# Editing a minibinder against diadenosine hexaphosphate hydrolase

The target was diadenosine hexaphosphate hydrolase from the Terrabacteria group.

Target sequence: MGYIADLRKLVGTRPLIVAGAGVVVLDSHDRVLLGHRTDNGFWGLPGGAMEPGESFEEAARREVFEETGLTVGELVLLTLYSGAELFYEYPHGDQIYNVGAIFLTREVSGEPKADADETRELRYFSIPELPMNNGPVEQFVFNLLKEKHAKGEL

Starting minibinder: MSRYDKLLEILGEMYKENPNVGILYNIASYLRKQGIEDPEEIKKYLKKQFLTEKDVEQVLKFIDDYLEKHGDSEDLNKFRDILKEVLEEKREEQ

Predicted complex (target, then binder):
């Protein structure tokens, strides 16, 4: 039972601002590490909701480790995300506005191991071939990455 | 009653059978929340949400499978028709 789930018991379906952090992990060929999610079948960035008391960096490192088994080195802030386009409504009625930080890193250690409960597979994707995603955060970040890649700014 | 209320009801039922349609539910919910009803604005938003023609083809397959199993739906067909326009435009951009 997580922090957001506990809040839902108190507030029902009303919009919540949900803070999160995620990481664009790049390999030496500028490919992006994604996880194939068991719950929806799409490929997503390592990341998730912050726990009380965490910094953005702490949440980002924890989520990468939990989902991929990797330890990341230096994290560089790539972007913040917020605003109306980060709205999401679950079919059961819960509403959220996603806010948070996405970091970028090229410094990883360990061997990737998918968390079998949440992730079927981990794979690196070239930026021009980033796959479809059902989350507004990933869609925002994938578009940003394509723009930066096309301009040579990564 | 918003034009999206019926669509979201249908997408919610599709979600029970195929969680991969969550992206469609999210898109429709966003459009309703923002009050976006102009077909050209809807199409522009859909083009932004689907990165490749393969993505659009996959989503159209989800819709087609549902319609084949459960019968016709005018609200879902309207959504599908706009997605077909998105697909054609992405093919022309190649």

All structures and binding outcomes here are computed predictions, with no experiments behind them.

## Helix 2 and its neighbors

Round 1 changed the binder's tyrosine 25 to phenylalanine and glutamine 34 to methionine. The variant was predicted to bind about the same, so the starting design stayed. Tyr25 had rested against target Glu89 and Pro91, while Gln34 grazed target Ala84. The variant could not be placed reliably on the target, leaving its contacts unknown.

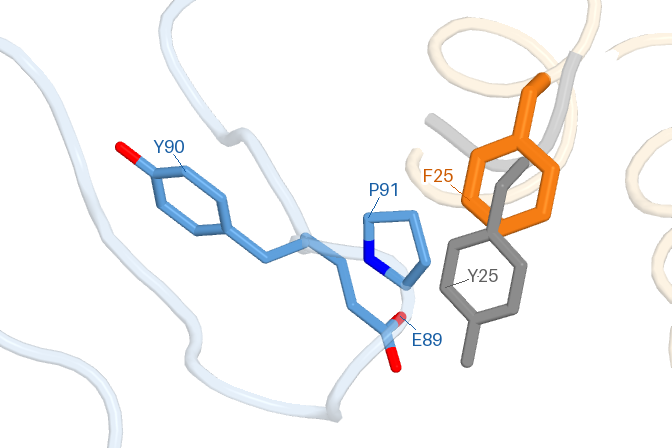
Tyrosine 25 to phenylalanine near target Glu89, Tyr90 and Pro91, with the old side chain gray, the new one orange and target residues blue. Each close-up shows one of several predicted models, with close polar atoms joined by dashes; the text counts only contacts that most of the models share.

In round 2, asparagine 26 to glutamine and lysine 33 to alanine were predicted to benefit binding, and both were kept. Gln26 still lay against target Tyr88 and added a hydrogen bond to the backbone of target Glu89, perhaps because glutamine reaches one carbon farther. Ala33 touched target Phe87, as the lysine had.

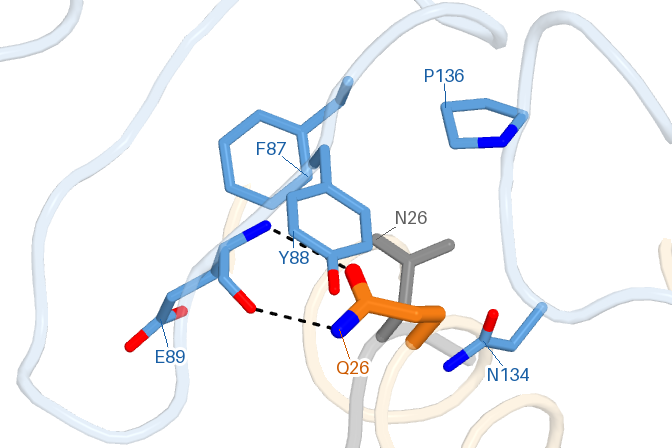
Asparagine 26 to glutamine, with target Phe87, Tyr88, Glu89, Asn134 and Pro136.

Round 3 took proline 19 and asparagine 20 to glutamate. The modelled interface was better than that of the best design so far, and both edits carried forward. Pro19 had only brushed target Asn40 and Phe42. Glu19 formed a salt bridge with target Arg120 and hydrogen-bonded to target His36 and, through backbone, Asn133. Glu20 hardly reached the target, so an acid meeting a basic patch at position 19 was the likelier explanation.

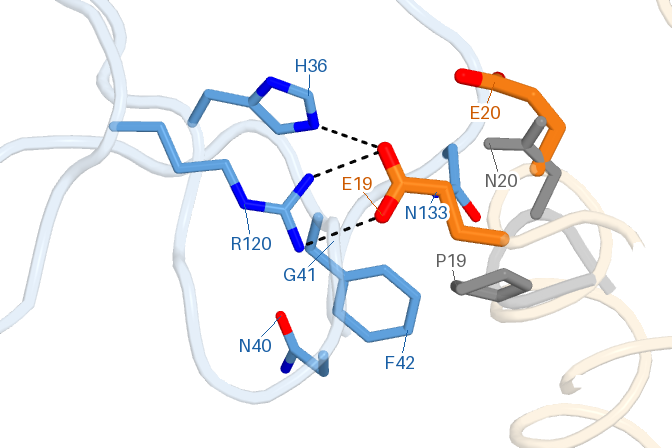
Proline 19 and asparagine 20 to glutamate, with target His36, Asn40, Gly41, Phe42, Arg120 and Asn133.

## Around the target's Pro91 and Met132–Gln139 stretch

Round 4's edits, glycine 12 to leucine and glutamine 49 to arginine, were expected to improve binding and were adopted. Gln49, on helix 3, had scarcely met target Gln139. Arg49 lay against it and hydrogen-bonded to both it and target Asn134, a good use of a long side chain rich in donors. Leu12 just reached target Pro91, and may also have steadied helix 1, since leucine favors helices more than glycine does.

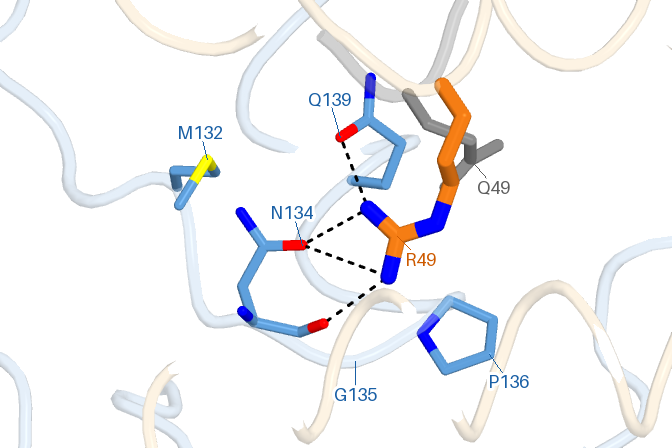
Glutamine 49 to arginine, with target Met132, Asn134, Gly135, Pro136 and Gln139.

Round 5, glutamate 20 to asparagine with isoleucine 23 to valine, seemed to do little for predicted binding and was set aside. Position 20 remained at the fringe. The smaller Val23 lost the isoleucine's contact with target Met132 but kept a backbone hydrogen bond to target Asn133.

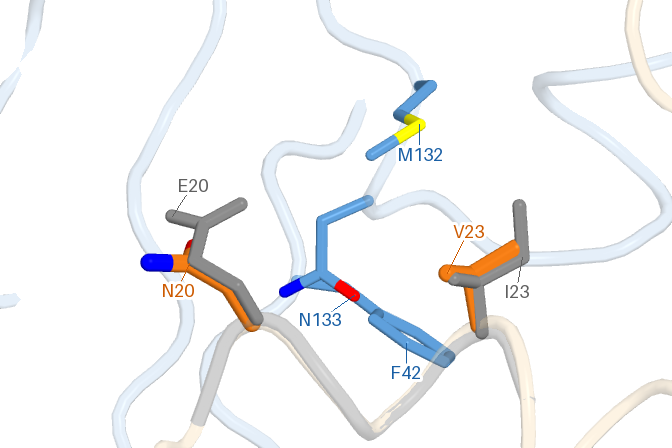
Isoleucine 23 to valine and glutamate 20 to asparagine, with target Phe42, Met132 and Asn133.

Round 6 combined tyrosine 15 to tryptophan, valine 21 to alanine, tyrosine 25 to phenylalanine and leucine 51 to serine. The computed verdict was favorable, and all four stayed. Trp15 preserved the tyrosine's contact and backbone-directed hydrogen bond with target Asn40, and its broader ring also covered target Phe42 and Pro91. Position 25 shifted from target Pro91 to Glu89, and position 21 remained out of contact. Ser51 gave up packing against target Gln139, Asn143 and Lys146. Tryptophan's coverage may have outweighed that loss, though no edit was tested alone.

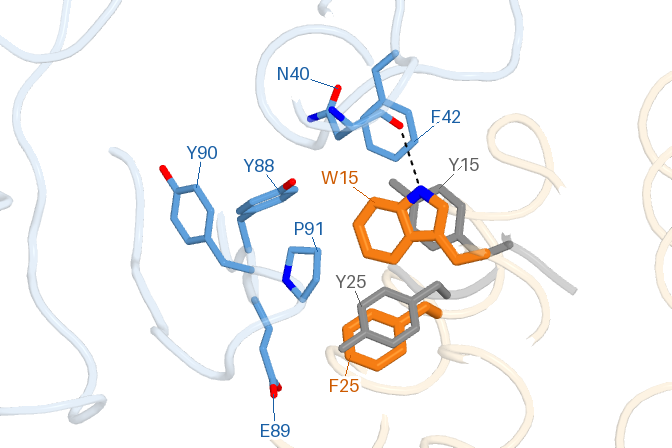
Tyrosine 15 to tryptophan and tyrosine 25 to phenylalanine, with target Asn40, Phe42, Tyr88, Glu89, Tyr90 and Pro91.

In round 7, isoleucine 23 to valine and isoleucine 27 to alanine gave a variant predicted to bind better, which became the best design so far. Val23 touched the same target residues as the isoleucine, Phe42, Met132 and Asn133, and position 27 had no lasting contact either way. The binder's Arg49 gained further hydrogen bonding to target Asn134, but the edited positions' contacts did not explain the improvement.

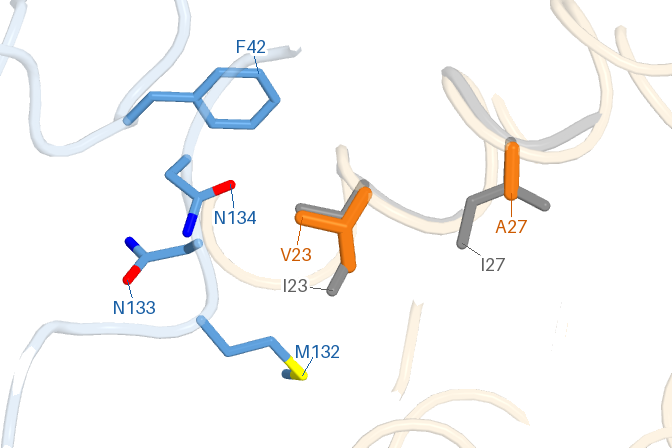
Isoleucine 23 to valine and isoleucine 27 to alanine, with target Phe42, Met132, Asn133 and Asn134.

## Polar contacts across the binding face

Round 8's leucine 12 to isoleucine and glutamine 26 to histidine were predicted to be detrimental and were dropped. Ile12 drew back from target Pro91. His26 still met target Phe42 and Tyr88 but lost the bond to the Glu89 backbone, perhaps because a ring adjusts less easily than glutamine. The binder's Trp15 and Glu19 also lost their hydrogen bonds to target Asn40 and His36, respectively.

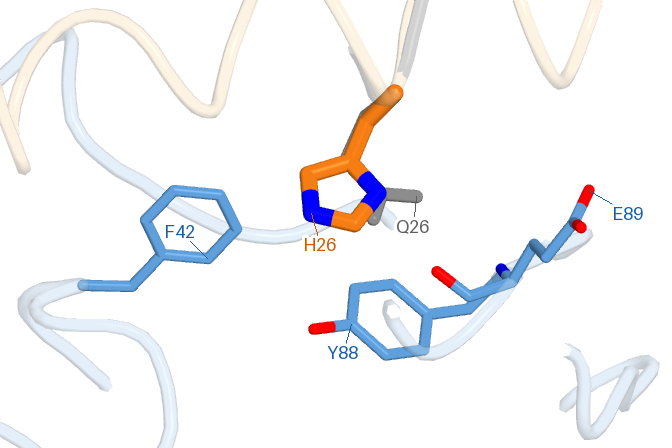
Glutamine 26 to histidine, with target Phe42, Tyr88 and Glu89.

Round 9 tried tyrosine 30 to phenylalanine, arginine 49 to serine, aspartate 55 to asparagine and glutamine 58 to valine. The modelled interface fell below that of the best design so far. Phe30 still rested on target Ala84 and Glu85, and positions 55 and 58 on target Met132. The clearest loss was at Ser49, which seemed too short to make arginine's hydrogen bonds to target Asn134 and Gln139.

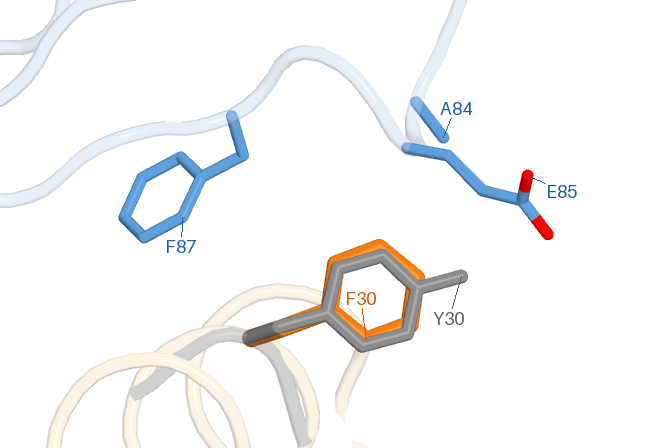
Tyrosine 30 to phenylalanine, with target Ala84, Glu85 and Phe87.

In round 10, glutamate 19 and aspartate 55 both went to lysine, which was expected to weaken binding greatly. Lys19 lost glutamate's links to target His36, Gly41 and Arg120, making only a backbone hydrogen bond to Asn133. A positive charge near that arginine was plausibly unwelcome. Lys55 stayed against target Met132, but the binder's Arg49 lost some hydrogen bonding, so either reversal could have contributed.

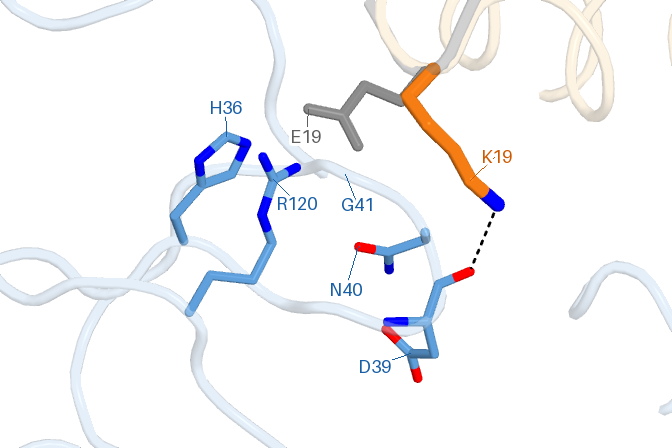
Glutamate 19 to lysine, with target His36, Asp39, Asn40, Gly41 and Arg120.

## The target's Glu89 strand and the Met132 rim

Round 11, alanine 33 to arginine with phenylalanine 62 to leucine, appeared neutral in the predictions and was not kept. Arg33 retained contact with target Phe87 and hydrogen-bonded to target Tyr97, but the binder's Gln34 lost its own bond to that tyrosine, suggesting an even trade. Leu62 gave up only a faint touch on target Met132.

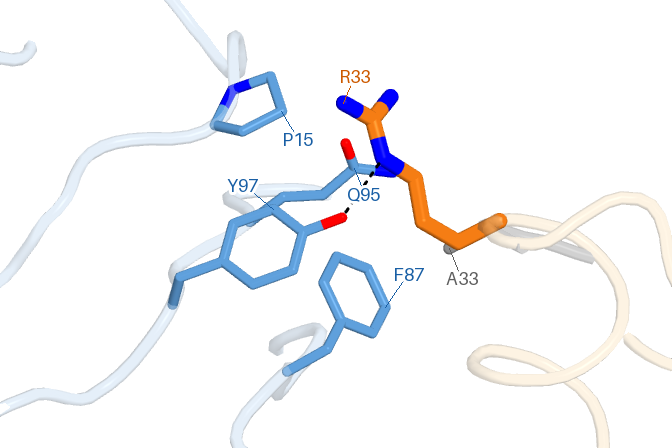
Alanine 33 to arginine, with target Pro15, Phe87, Gln95 and Tyr97.

For round 12, serine 29 to valine and glutamine 34 to methionine, the computed verdict was strongly unfavorable. Ser29 had hydrogen-bonded to target Glu89, and Gln34 to target Tyr97. Val29 instead pressed against target Phe87 and Glu89, and Met34 against target Ala84. Nonpolar packing apparently could not replace those bonds, although Met34 had been part of a neutral pair in round 1.

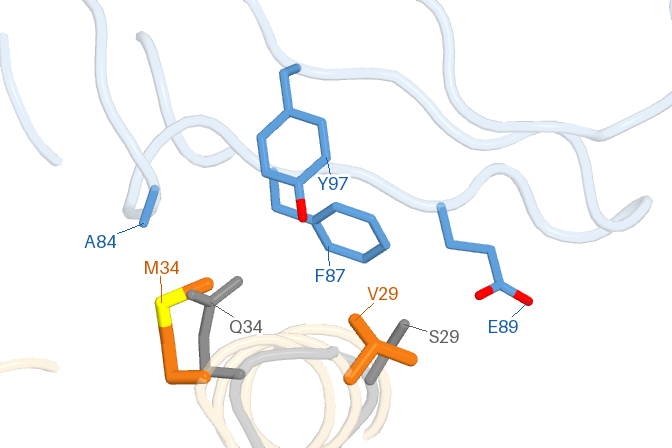
Serine 29 to valine and glutamine 34 to methionine, with target Ala84, Phe87, Glu89 and Tyr97.

Round 13 changed glutamate 20 to serine and phenylalanine 62 to valine. Predicted binding was about the same, so the best design so far stood. Ser20 skimmed target Asn133 as glutamate had, and Val62 no longer reached target Met132. Both positions again looked peripheral.

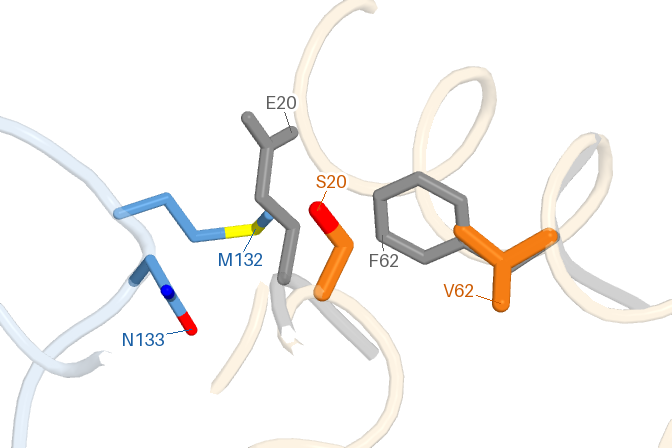
Glutamate 20 to serine and phenylalanine 62 to valine, with target Met132 and Asn133.

Round 14 brought valine 23 to alanine, phenylalanine 25 to tryptophan, alanine 33 to proline and glutamine 58 to methionine. Together they were predicted to harm binding and were discarded. Ala23 lost contact with target Phe42. Trp25 reached target Pro91 and bonded to the Glu89 backbone, while the binder's Gln26 lost its bond there. Pro33 and Met58 kept their target partners, Phe87 and Met132, though proline may have strained helix 2.

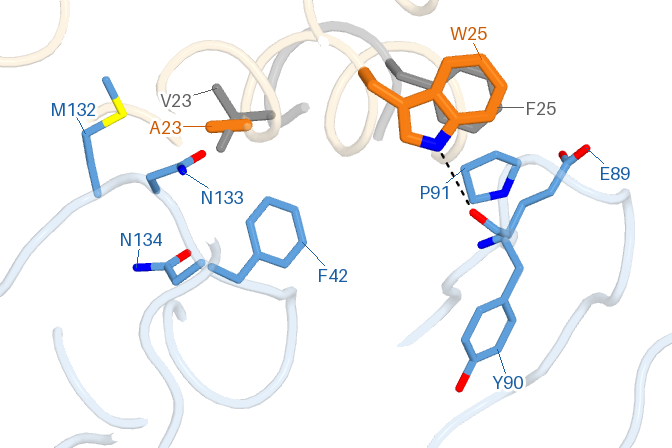
Valine 23 to alanine and phenylalanine 25 to tryptophan, with target Phe42, Glu89, Tyr90, Pro91, Met132, Asn133 and Asn134.

## Charged and polar positions across the helices

With round 15's arginine 32 to phenylalanine and arginine 49 to serine, the modelled interface was far poorer than that of the best design so far. Phe32 made no stable contact where arginine had formed a salt bridge with target Glu89. Ser49 again forfeited the bonds to target Asn134 and Gln139. The drop exceeded that of round 9, which also included Ser49, hinting that the salt bridge mattered too.

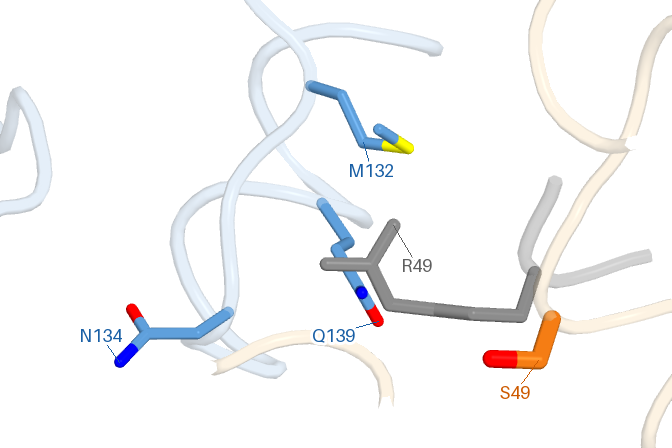
Arginine 49 to serine, with target Met132, Asn134 and Gln139.

Round 16 combined phenylalanine 25 to tyrosine, tyrosine 30 to aspartate, lysine 48 to leucine and aspartate 55 to glutamate. The set was expected to weaken binding sharply. Tyr25 added a hydrogen bond to target Glu89, and Glu55 stayed on target Met132. However, Asp30 lost the ring's packing on target Ala84 and Glu85, and Leu48 abandoned lysine's salt bridge to Glu85. Removing that acid's partner while placing another acid nearby probably cost most.

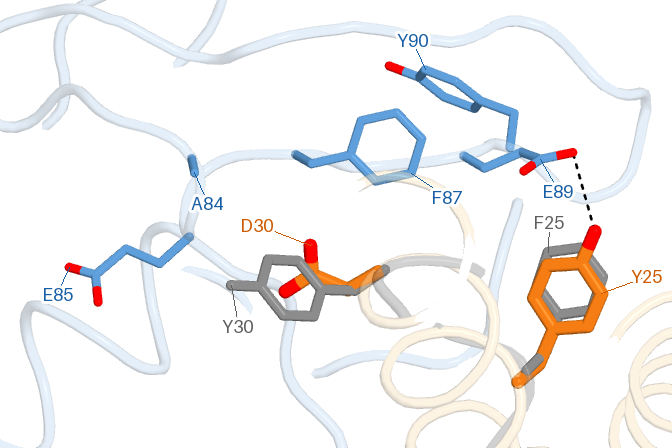
Tyrosine 30 to aspartate and phenylalanine 25 to tyrosine, with target Ala84, Glu85, Phe87, Glu89 and Tyr90.

Round 17, arginine 3 to asparagine with glutamine 58 to glutamate, seemed to leave predicted binding unchanged and was not adopted. Position 3 stayed off the interface, and Glu58 leaned on target Met132 like the similarly shaped glutamine. A new hydrogen bond from the binder's Arg49 to the backbone of target Met132 brought no evident gain.

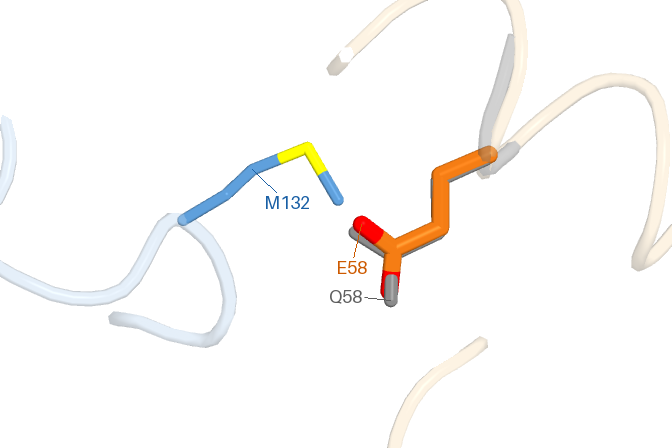
Glutamine 58 to glutamate, with target Met132.

Round 18 made glutamate 19 to leucine, glutamine 26 to phenylalanine, arginine 49 to glutamine and aspartate 55 to isoleucine. The computed verdict was heavily unfavorable. No trustworthy bound arrangement emerged, so the new contacts were unknown. The edits removed the side chains that had bonded to target His36, Arg120, Glu89, Asn134 and Gln139, probably too much to lose at once.

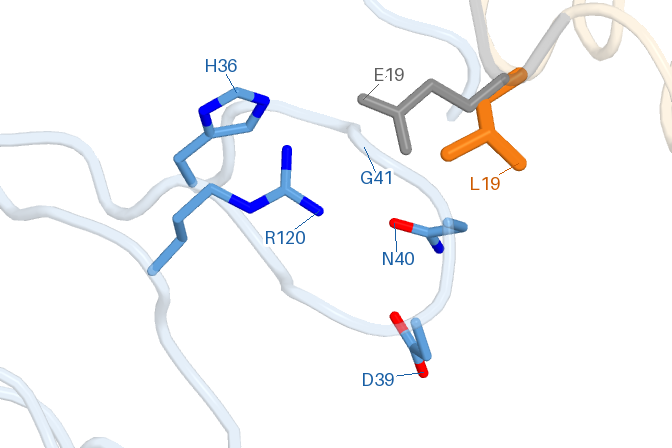
Glutamate 19 to leucine, with target His36, Asp39, Asn40, Gly41 and Arg120.

## What this target wants

The best design overall came from round 7 and carried the edits of rounds 2, 3, 4, 6 and 7. It was predicted to bind far better than the start, with a confidently modelled interface.

Final sequence: MSRYDKLLEILLEMWKENEEAGVLFQAASYLRAQGIEDPEEIKKYLKKRFSTEKDVEQVLKFIDDYLEKHGDSEDLNKFRDILKEVLEEKREEQ

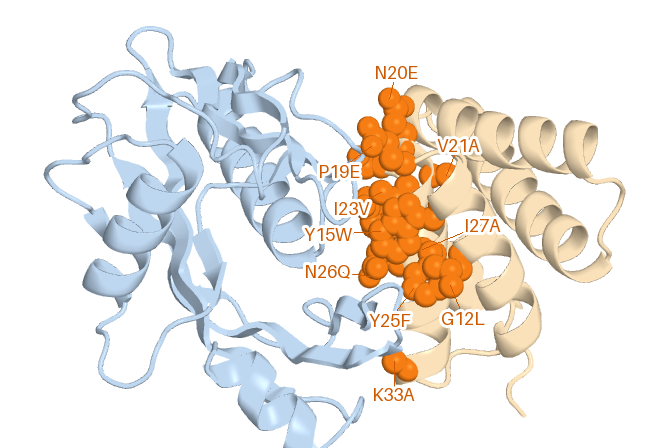
The final complex, with the target pale blue, the binder pale orange and side chains that differ from the start as orange spheres.

Edits always came in groups, so individual preferences remain inferences. The predictions favored matched charges: binder Glu19 facing target Arg120 and His36, binder Arg32 facing target Glu89, and binder Lys48 facing target Glu85. They also favored a long hydrogen-bond donor, Arg49, reaching target Asn134 and Gln139, with the binder's polar Gln26 and Ser29 engaging target Glu89 and its Gln34 engaging target Tyr97.

For packing, they favored a large aromatic at binder position 15 across target Asn40, Phe42 and Pro91, with leucine at 12 beside it. Valine at 23 suited target Phe42 and Met132, and rings at 25 and 30 suited target Glu89 and Ala84–Glu85, respectively. The binder's Phe50, Asp55, Gln58 and Val59 gathered around target Met132, while positions 3, 20 and 62 looked tolerant.

The predictions argued against a positive charge at binder position 19, an acid at 30, a short side chain at 49, and trading hydrogen bonds or salt bridges for nonpolar bulk.